The binder covered a mostly helical surface, edged by loops, on a KTSC domain-containing protein from Sphingomonadaceae. All the structures described here, and every gain, loss or tie in binding, were computed rather than measured.

The target's sequence was: MFDITSQAAIDTTAVHLKGRDGEFLYTTDGKPVQIVIYGPSSKQFSVIEARQTNRVLKRMNDNDGKHTAVAPEQRAAEQAEDLAELTVSFENLAYPPAGTLKGKELFQALYADSTLGFIPPQIIKAMKDWGNFKPGSTGN

The starting binder was this nanobody: QVQLQESGGGLVQPGGSLRLSCAASGDIFNIIIAGWYRQSPGKQRELVATIFNNGFTLHVYSVKGRFTISRENAKNAWYLQMNSLKPEDTGVYYCHALAIFEPSSWGQGTQVTVSS

The predicted pose of the binder on its target:
């Protein structure tokens, strides 16, 4: 008899970021550069699922039920907004271009920066993988 | 990525019925929207019906009462039951999926021809 509750997921995990060369990022004193995110079992994730569904419904309604292509810029902006809502914190990670922005505004600014376009795919891949959300997990 | 494969198209007389099937494979765990579109020659691809994760369905006015979308989660498949077919339903039917944070995925299309 296998107790299925041994497989229960937790809501958050830390993602150890890789740089543009594919190597893990560290501070000069050796701390991992991380983004902490909500995973698929979280309420926050279900809210974002609903939001992405509602955008499709709205576009269909606004275009008389016809397929609506989303411009790349609009897709990127919506992605940045959604990822910001799914971000708990930046750890050992600075983003000076955001100036004094904090919280979701800071997160959204980073995710919307096209020169850091290698970051959103890492976050998306990690948040879709249930295996990253194990009890006691601290990321990769 | 989600891969989609349609089946069930064909030639049918007006008033007849067809059942289209869409099988999904690949990264299927995060599909939030599943549906069917159609395209007649010279026209844009247009929505026919959509089914959402919560089971809610949407059918365009021209097919309400005649077409029914359904989803079978155990098989990662969804279906379009098409009854009372009319010549204007003729076209290539595409299954559609949207996974969270992904662009839309489309099948290759299956031809439906309604002619006397």
């Amino acid at each position: 008899m296998f107790d299925i509750t041994s497989q229960a997921a937790i809501d958050t995990t830390a993602v150890h970021l890789k740089g543009r060369d594919g190597e893990f990022l560290y501070t000069t004193d050796g701390k991992p550069v991380q983004i902490v995110i909500y995973g698929p079992s979280s309420k926050q994730f279900s809210v974002i699922e609903a939001r992405q569904t509602n955008r499709v419904l709205k576009r269909m309604n606004d275009n008389d039920g016809k397929h609506t292509a989303v411009a790349p810029e609009q897709r990127a902006a919506e992605q940045a907004e959604d990822l910001a809502e799914l971000t708990v914190s930046f750890e050992n990670l600075a983003y000076p271009p955001a100036g004094t922005l904090k919280g979701k505004e800071l997160f959204q600014a980073l995710y919307a920066d096209s020169t850091l376009g290698f970051i959103p795919p890492q976050i998306i891949k990690a948040m879709k993988d249930w295996g990253n959300f194990k009890p006691g997990s601290t990321g990769n | 990525q989600v891969q989609l494969q349609e089946s069930g198209g064909g030639l049918v007389q007006p008033g007849g019925s067809l059942r289209l099937s869409c099988a999904a494979s690949g990264d299927i765990f995060n599909i939030i929207i599943a549906g069917w579109y159609r395209q007649s020659p010279g026209k844009q691809r247009e929505l026919v019906a959509t089914i959402f994760n919560n089971g809610f369905t949407l059918h365009v006015y021209s097919v309400k009462g005649r077409f029914t979308i359904s989803r079978e989660n155990a098989k990662n498949a969804w279906y379009l039951q098409m009854n009372s077919l009319k010549p204007e339903d003729t076209g290539v039917y595409y299954c559609h999926a949207l996974a969270i944070f992904e662009p839309s995925s489309w099948g290759q299309g299956t031809q439906v021809t309604v002619s006397s």

Positions are numbered sequentially along each chain, not by an antibody scheme. Each mutant was made from the best design so far, called the template.

The first mutant, F to W at position 52 in CDR2 with L to V at position 98 in CDR3, was compared with the starting template. Its predicted binding was worse. W52 lay against the target's T53 and L57, as phenylalanine had, while V98 sat more snugly on the target's V56. These contacts did not explain the loss, and neither mutation could be blamed alone.

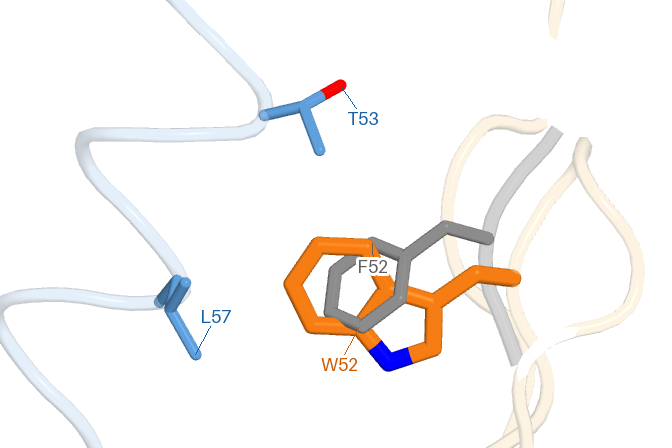
F to W at position 52 beside the target's T53 and L57, with the old side chain gray, the new one orange and target residues blue. The close-ups each come from a single predicted structure, whose polar contacts are dashed; the description keeps to bonds found in a majority of the models.

In CDR1, I to L at position 32 with I to V at position 33 made the binder superior in predicted binding. L32 kept the contacts with the target's E49 and Q52, while the smaller V33 held the target's V56 but left T53. The binder's N30 lost the target's K128, and its F29 settled against P40, F45 and K128. That new aromatic packing may have brought the gain, and both mutations entered the template.

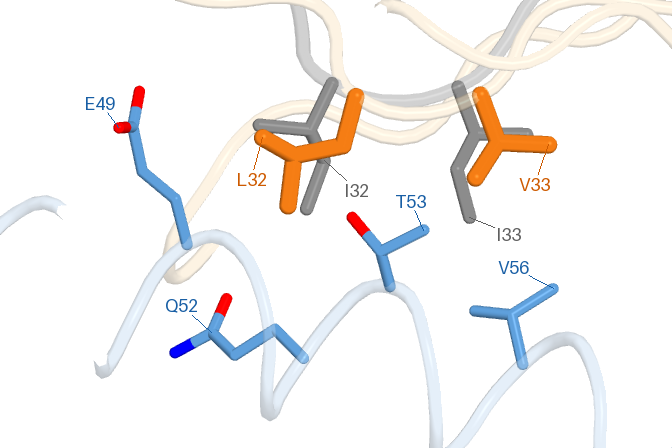
I to L at position 32 and I to V at position 33, with the target's E49, Q52, T53 and V56.

F to K at position 101 in CDR3 yielded a binder expected to grip far less firmly than the template. F101 had nestled among the target's I48, D82, L83, L86, I124 and M127, with a backbone hydrogen bond to Q52. The mutant had no reliable placement, probably because this largely hydrophobic pocket could not accommodate a charge.

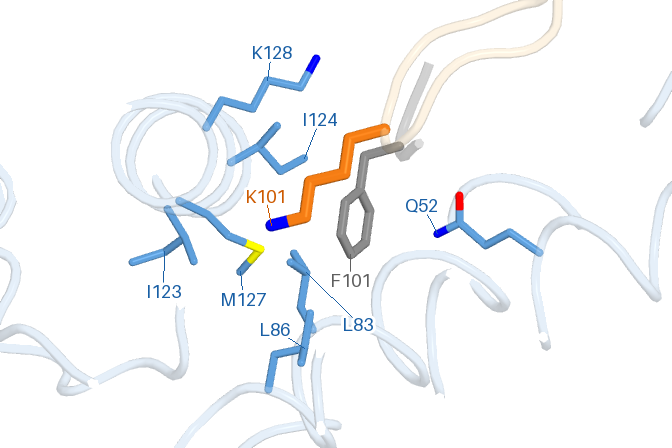
F to K at position 101, laid onto the template's pose, near the target's L83, L86, I124 and M127.

When L to T at position 32 was set against the template, its modelled binding was worse. Threonine still touched the target's E49 but lost Q52, suggesting that it was too short to replace leucine.

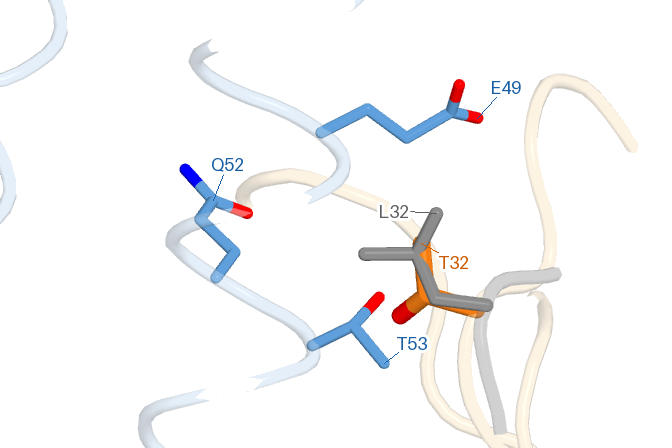
L to T at position 32, with the target's E49, Q52 and T53.

L to V at position 32 with E to A at position 102 left the binder inferior in predicted binding. V32 gave up the target's E49 and Q52 and merely grazed T53, while A102 could not keep the CDR3 salt bridge to the target's K128. The binder's S104 gained a hydrogen bond to the target's H67, but its T50 lost M60. Either mutation could have contributed.

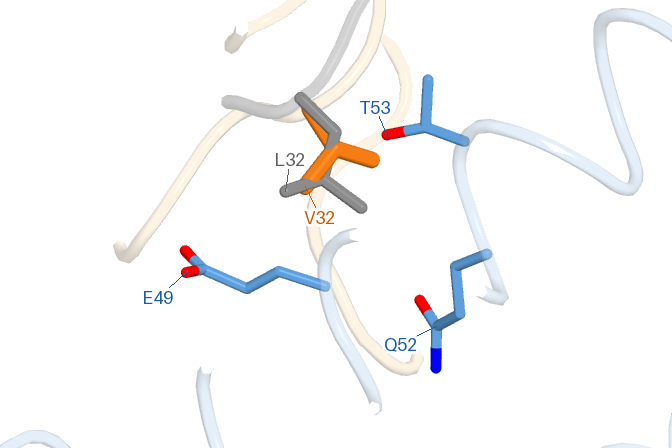
L to V at position 32, with the target's E49, Q52 and T53.

F to D at position 101 gave a far weaker computed grip than the template's. No dependable pose emerged. A carboxylate is costly to strip of water, and here it would presumably have faced hydrophobic side chains and the target's like-charged D82.

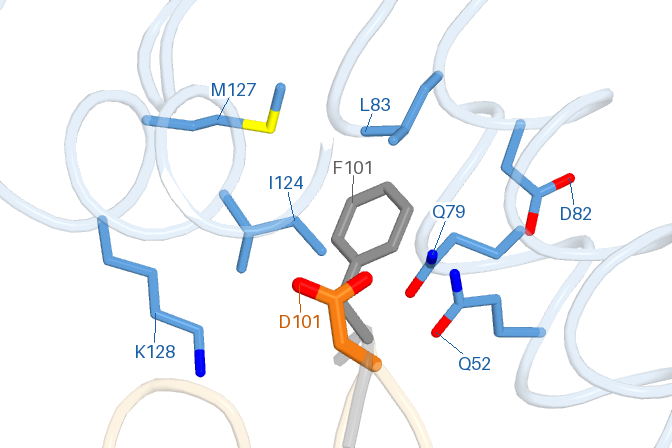
F to D at position 101, laid onto the template's pose, near the target's D82, L83, I124 and M127.

The mutant with F to Y at position 52 was judged worse than the template in predicted binding. Tyrosine kept the contacts with the target's T53 and L57, but the binder's L32 slipped off the target's Q52. A larger side chain here may have nudged the neighboring loop.

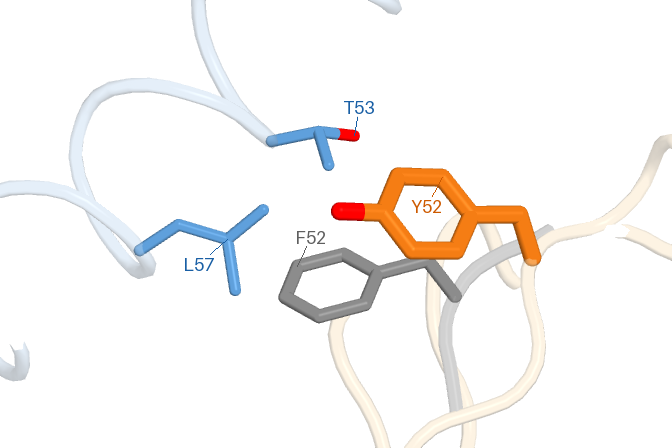
F to Y at position 52, with the target's T53 and L57.

For modelled binding, F to P at position 101 made the binder far inferior to the template. The complex could not be placed with confidence. Proline is short, restricts the backbone and lacks an amide hydrogen, so it probably neither filled the pocket nor preserved the loop's shape.

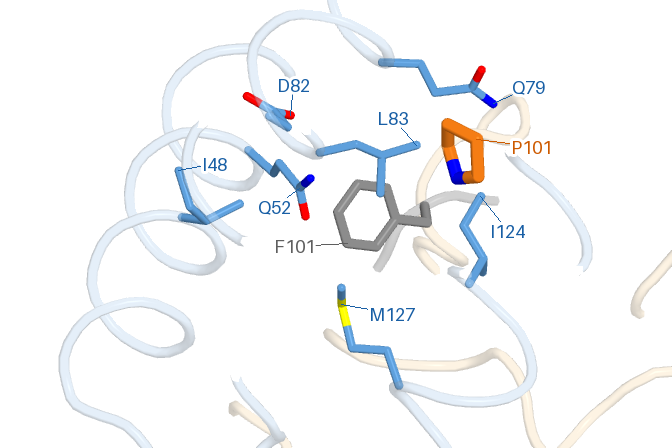
F to P at position 101, with the target's I48, Q52, L83, I124 and M127.

F to L at position 101 yielded a binder predicted to grip about as firmly as the template. Leucine kept the backbone hydrogen bond to the target's Q52 and touched L86 and I124, though not the rest of the pocket. The binder's R45 gained a backbone hydrogen bond with the target's H67, while its L32 lost Q52. A sizeable hydrophobic side chain apparently sufficed without being aromatic. The template kept F101.

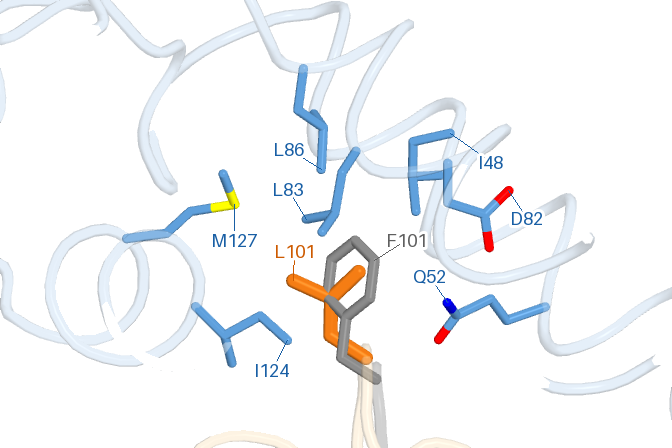
F to L at position 101, with the target's Q52, L86 and I124.

F to T at position 52 was weighed against the template, and its computed binding was better. Threonine kept the target's T53 and let go of L57, while the binder's V33 regained T53 and its framework Y37 reached the target's M60. Removing the ring may have let neighboring residues settle closer, which would also fit the result with tyrosine. This mutant became the template.

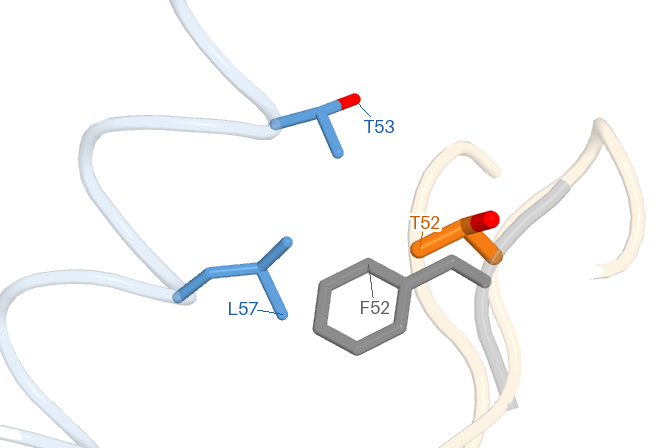
F to T at position 52, with the target's T53 and L57.

V to N at position 33 made the binder far inferior in expected binding. Valine had rested on the target's T53 and V56, whereas asparagine only brushed V56 and L57, and the binder's F101 lost the target's I48. A polar amide seemed a poor match for this methyl-rich patch.

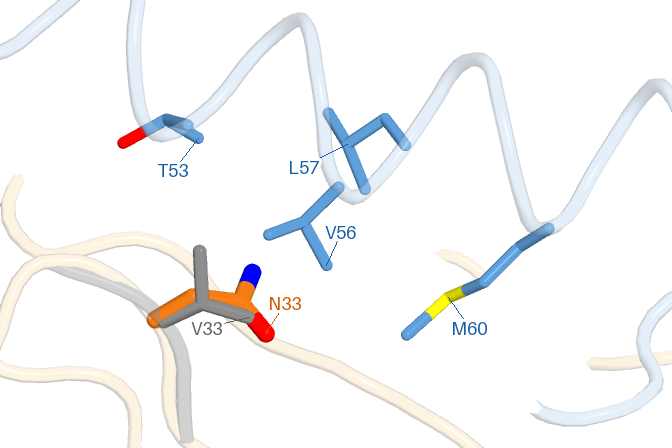
V to N at position 33, with the target's T53, V56 and L57.

F in place of L at position 32 produced a binder modelled to grip far less firmly. Leucine touched only the target's E49 in this template, and the ring added the target's F45. However, the binder's F29 lost F45, its N30 lost a hydrogen bond to E49, and its L47 lost packing on the target's G65. The binder's F101 picked up the target's Q79, but the bulky ring had probably displaced more useful contacts.

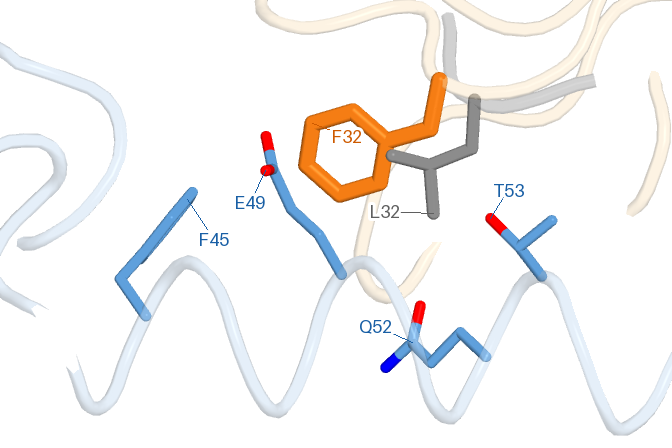
L to F at position 32, with the target's F45 and E49.

The mutant with L to R at position 32 was judged far worse in predicted binding. Arginine added a salt bridge to the target's E49, and the binder's F101 again reached Q79, but its F29 came away from the target's P40, F45 and K128. As with phenylalanine, a larger residue seemed to cost F29 its seat, and the charge pair evidently did not compensate.

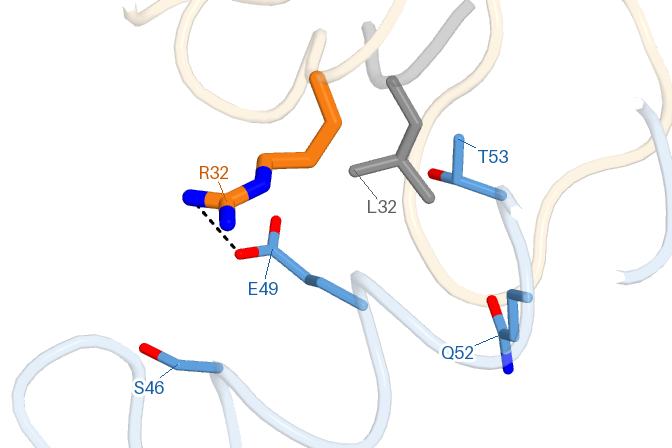
L to R at position 32, with the target's E49, Q52 and T53.

V to P at position 33 with S to R at position 104 left predicted binding far inferior to the template's. Valine had lain on the target's T53 and V56, serine had made no lasting contact, and the mutant found no convincing pose. Proline may have distorted CDR1, but its effect could not be separated from that of arginine.

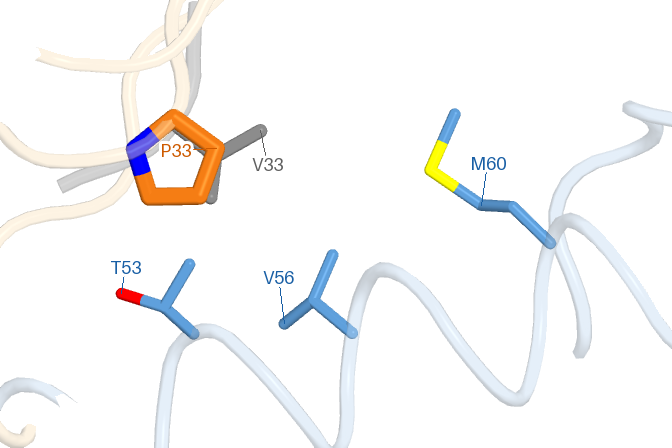
V to P at position 33, with the target's T53, V56 and M60.

L to K at position 98 yielded a binder expected to grip more firmly than the template. Lysine preserved the packing on the target's V56 and added a hydrogen bond to Q52, so a long carbon chain with a polar tip apparently served both neighbors. The binder's Q44 also met the target's K66, although its I100 lost a backbone hydrogen bond to K128. The mutation joined the template.

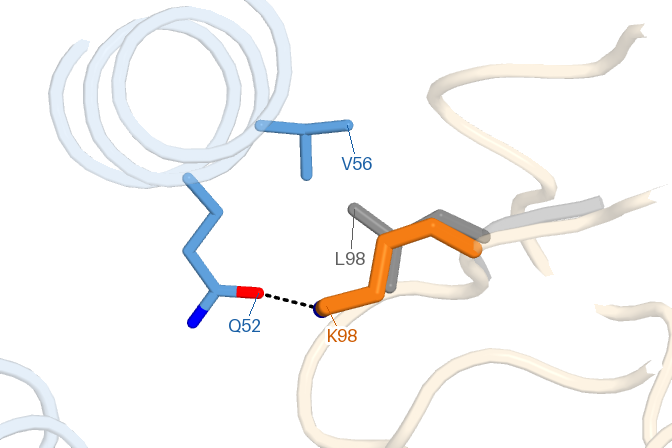
L to K at position 98, with the target's Q52 and V56.

Compared with this template, E to Q at position 102 was judged about equivalent in computed binding. The salt bridge to the target's K128 gave way to a glancing contact, suggesting that this pairing contributed little. E102 stayed.

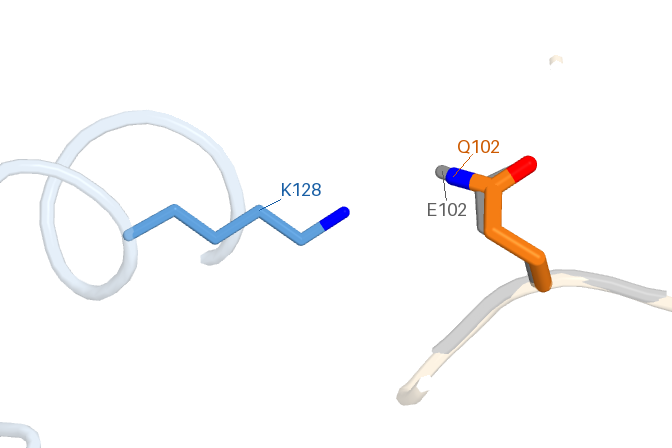
E to Q at position 102, with the target's K128.

I to T at position 28 in CDR1 left predicted binding on par with the template's. Neither side chain made steady contact with the target, which plausibly explained the tie. The mutation was not kept.

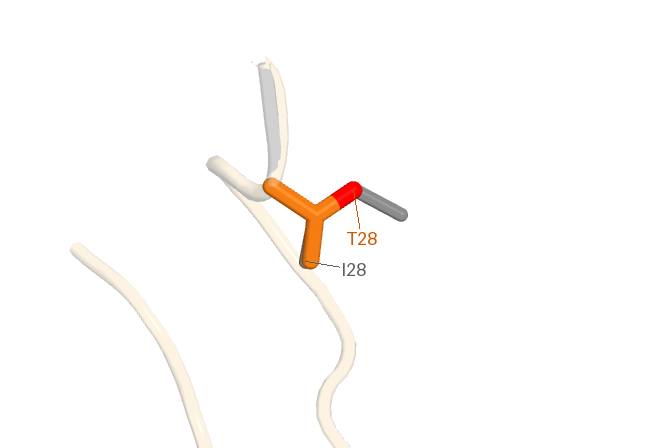
I to T at position 28, with no target residue close enough to be drawn.

N to R at position 30 gave a modelled grip about as firm as the template's. A hydrogen bond to the target's E49 became packing and a salt bridge with the same residue, apparently an even trade. N30 was retained.

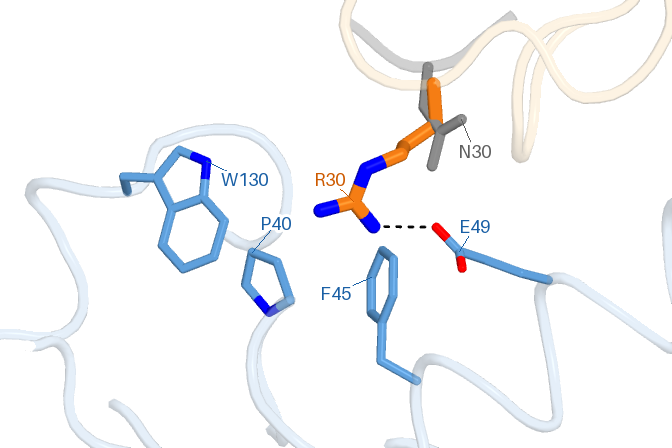
N to R at position 30, with the target's P40, F45, E49 and W130.

The best design thus carried I to L at position 32, I to V at position 33, F to T at position 52 and L to K at position 98. Its interface was modelled confidently, and its predicted binding was far better than the starting nanobody's.

Its sequence was: QVQLQESGGGLVQPGGSLRLSCAASGDIFNILVAGWYRQSPGKQRELVATITNNGFTLHVYSVKGRFTISRENAKNAWYLQMNSLKPEDTGVYYCHAKAIFEPSSWGQGTQVTVSS

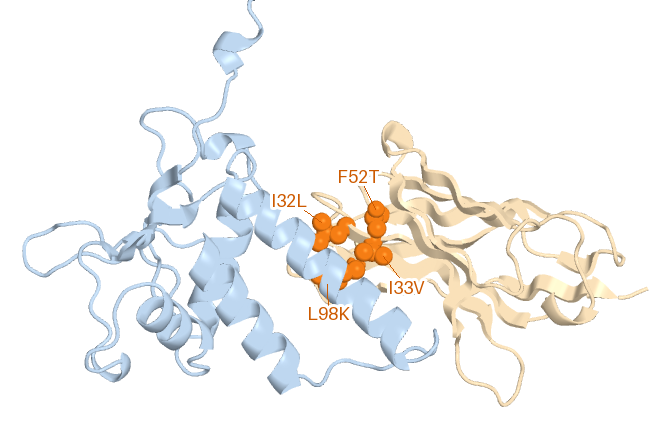
The final complex, with the target pale blue, the binder pale orange and the side chains that differ from the start as orange spheres.

The predictions favored a sizeable hydrophobic residue, F or L, at binder position 101, in the pocket around the target's L86 and I124. Along the target's helix from E49 to L57, they favored leucine at binder position 32, a small nonpolar valine at 33, threonine over an aromatic ring at 52, and lysine at 98 to reach both Q52 and V56. The binder's F29 and I100 covered the target's F45, and framework residues Y37, Q44 to L47 and W106 held the target's M60 and its G65 to H67 loop, though none of these was mutated.

Adding or removing a salt bridge at binder positions 30 and 102 made little predicted difference. What the predictions advised against was a charge or proline at 101, asparagine at 33, and a residue at 32 either shorter than leucine or bulky enough to dislodge the binder's F29.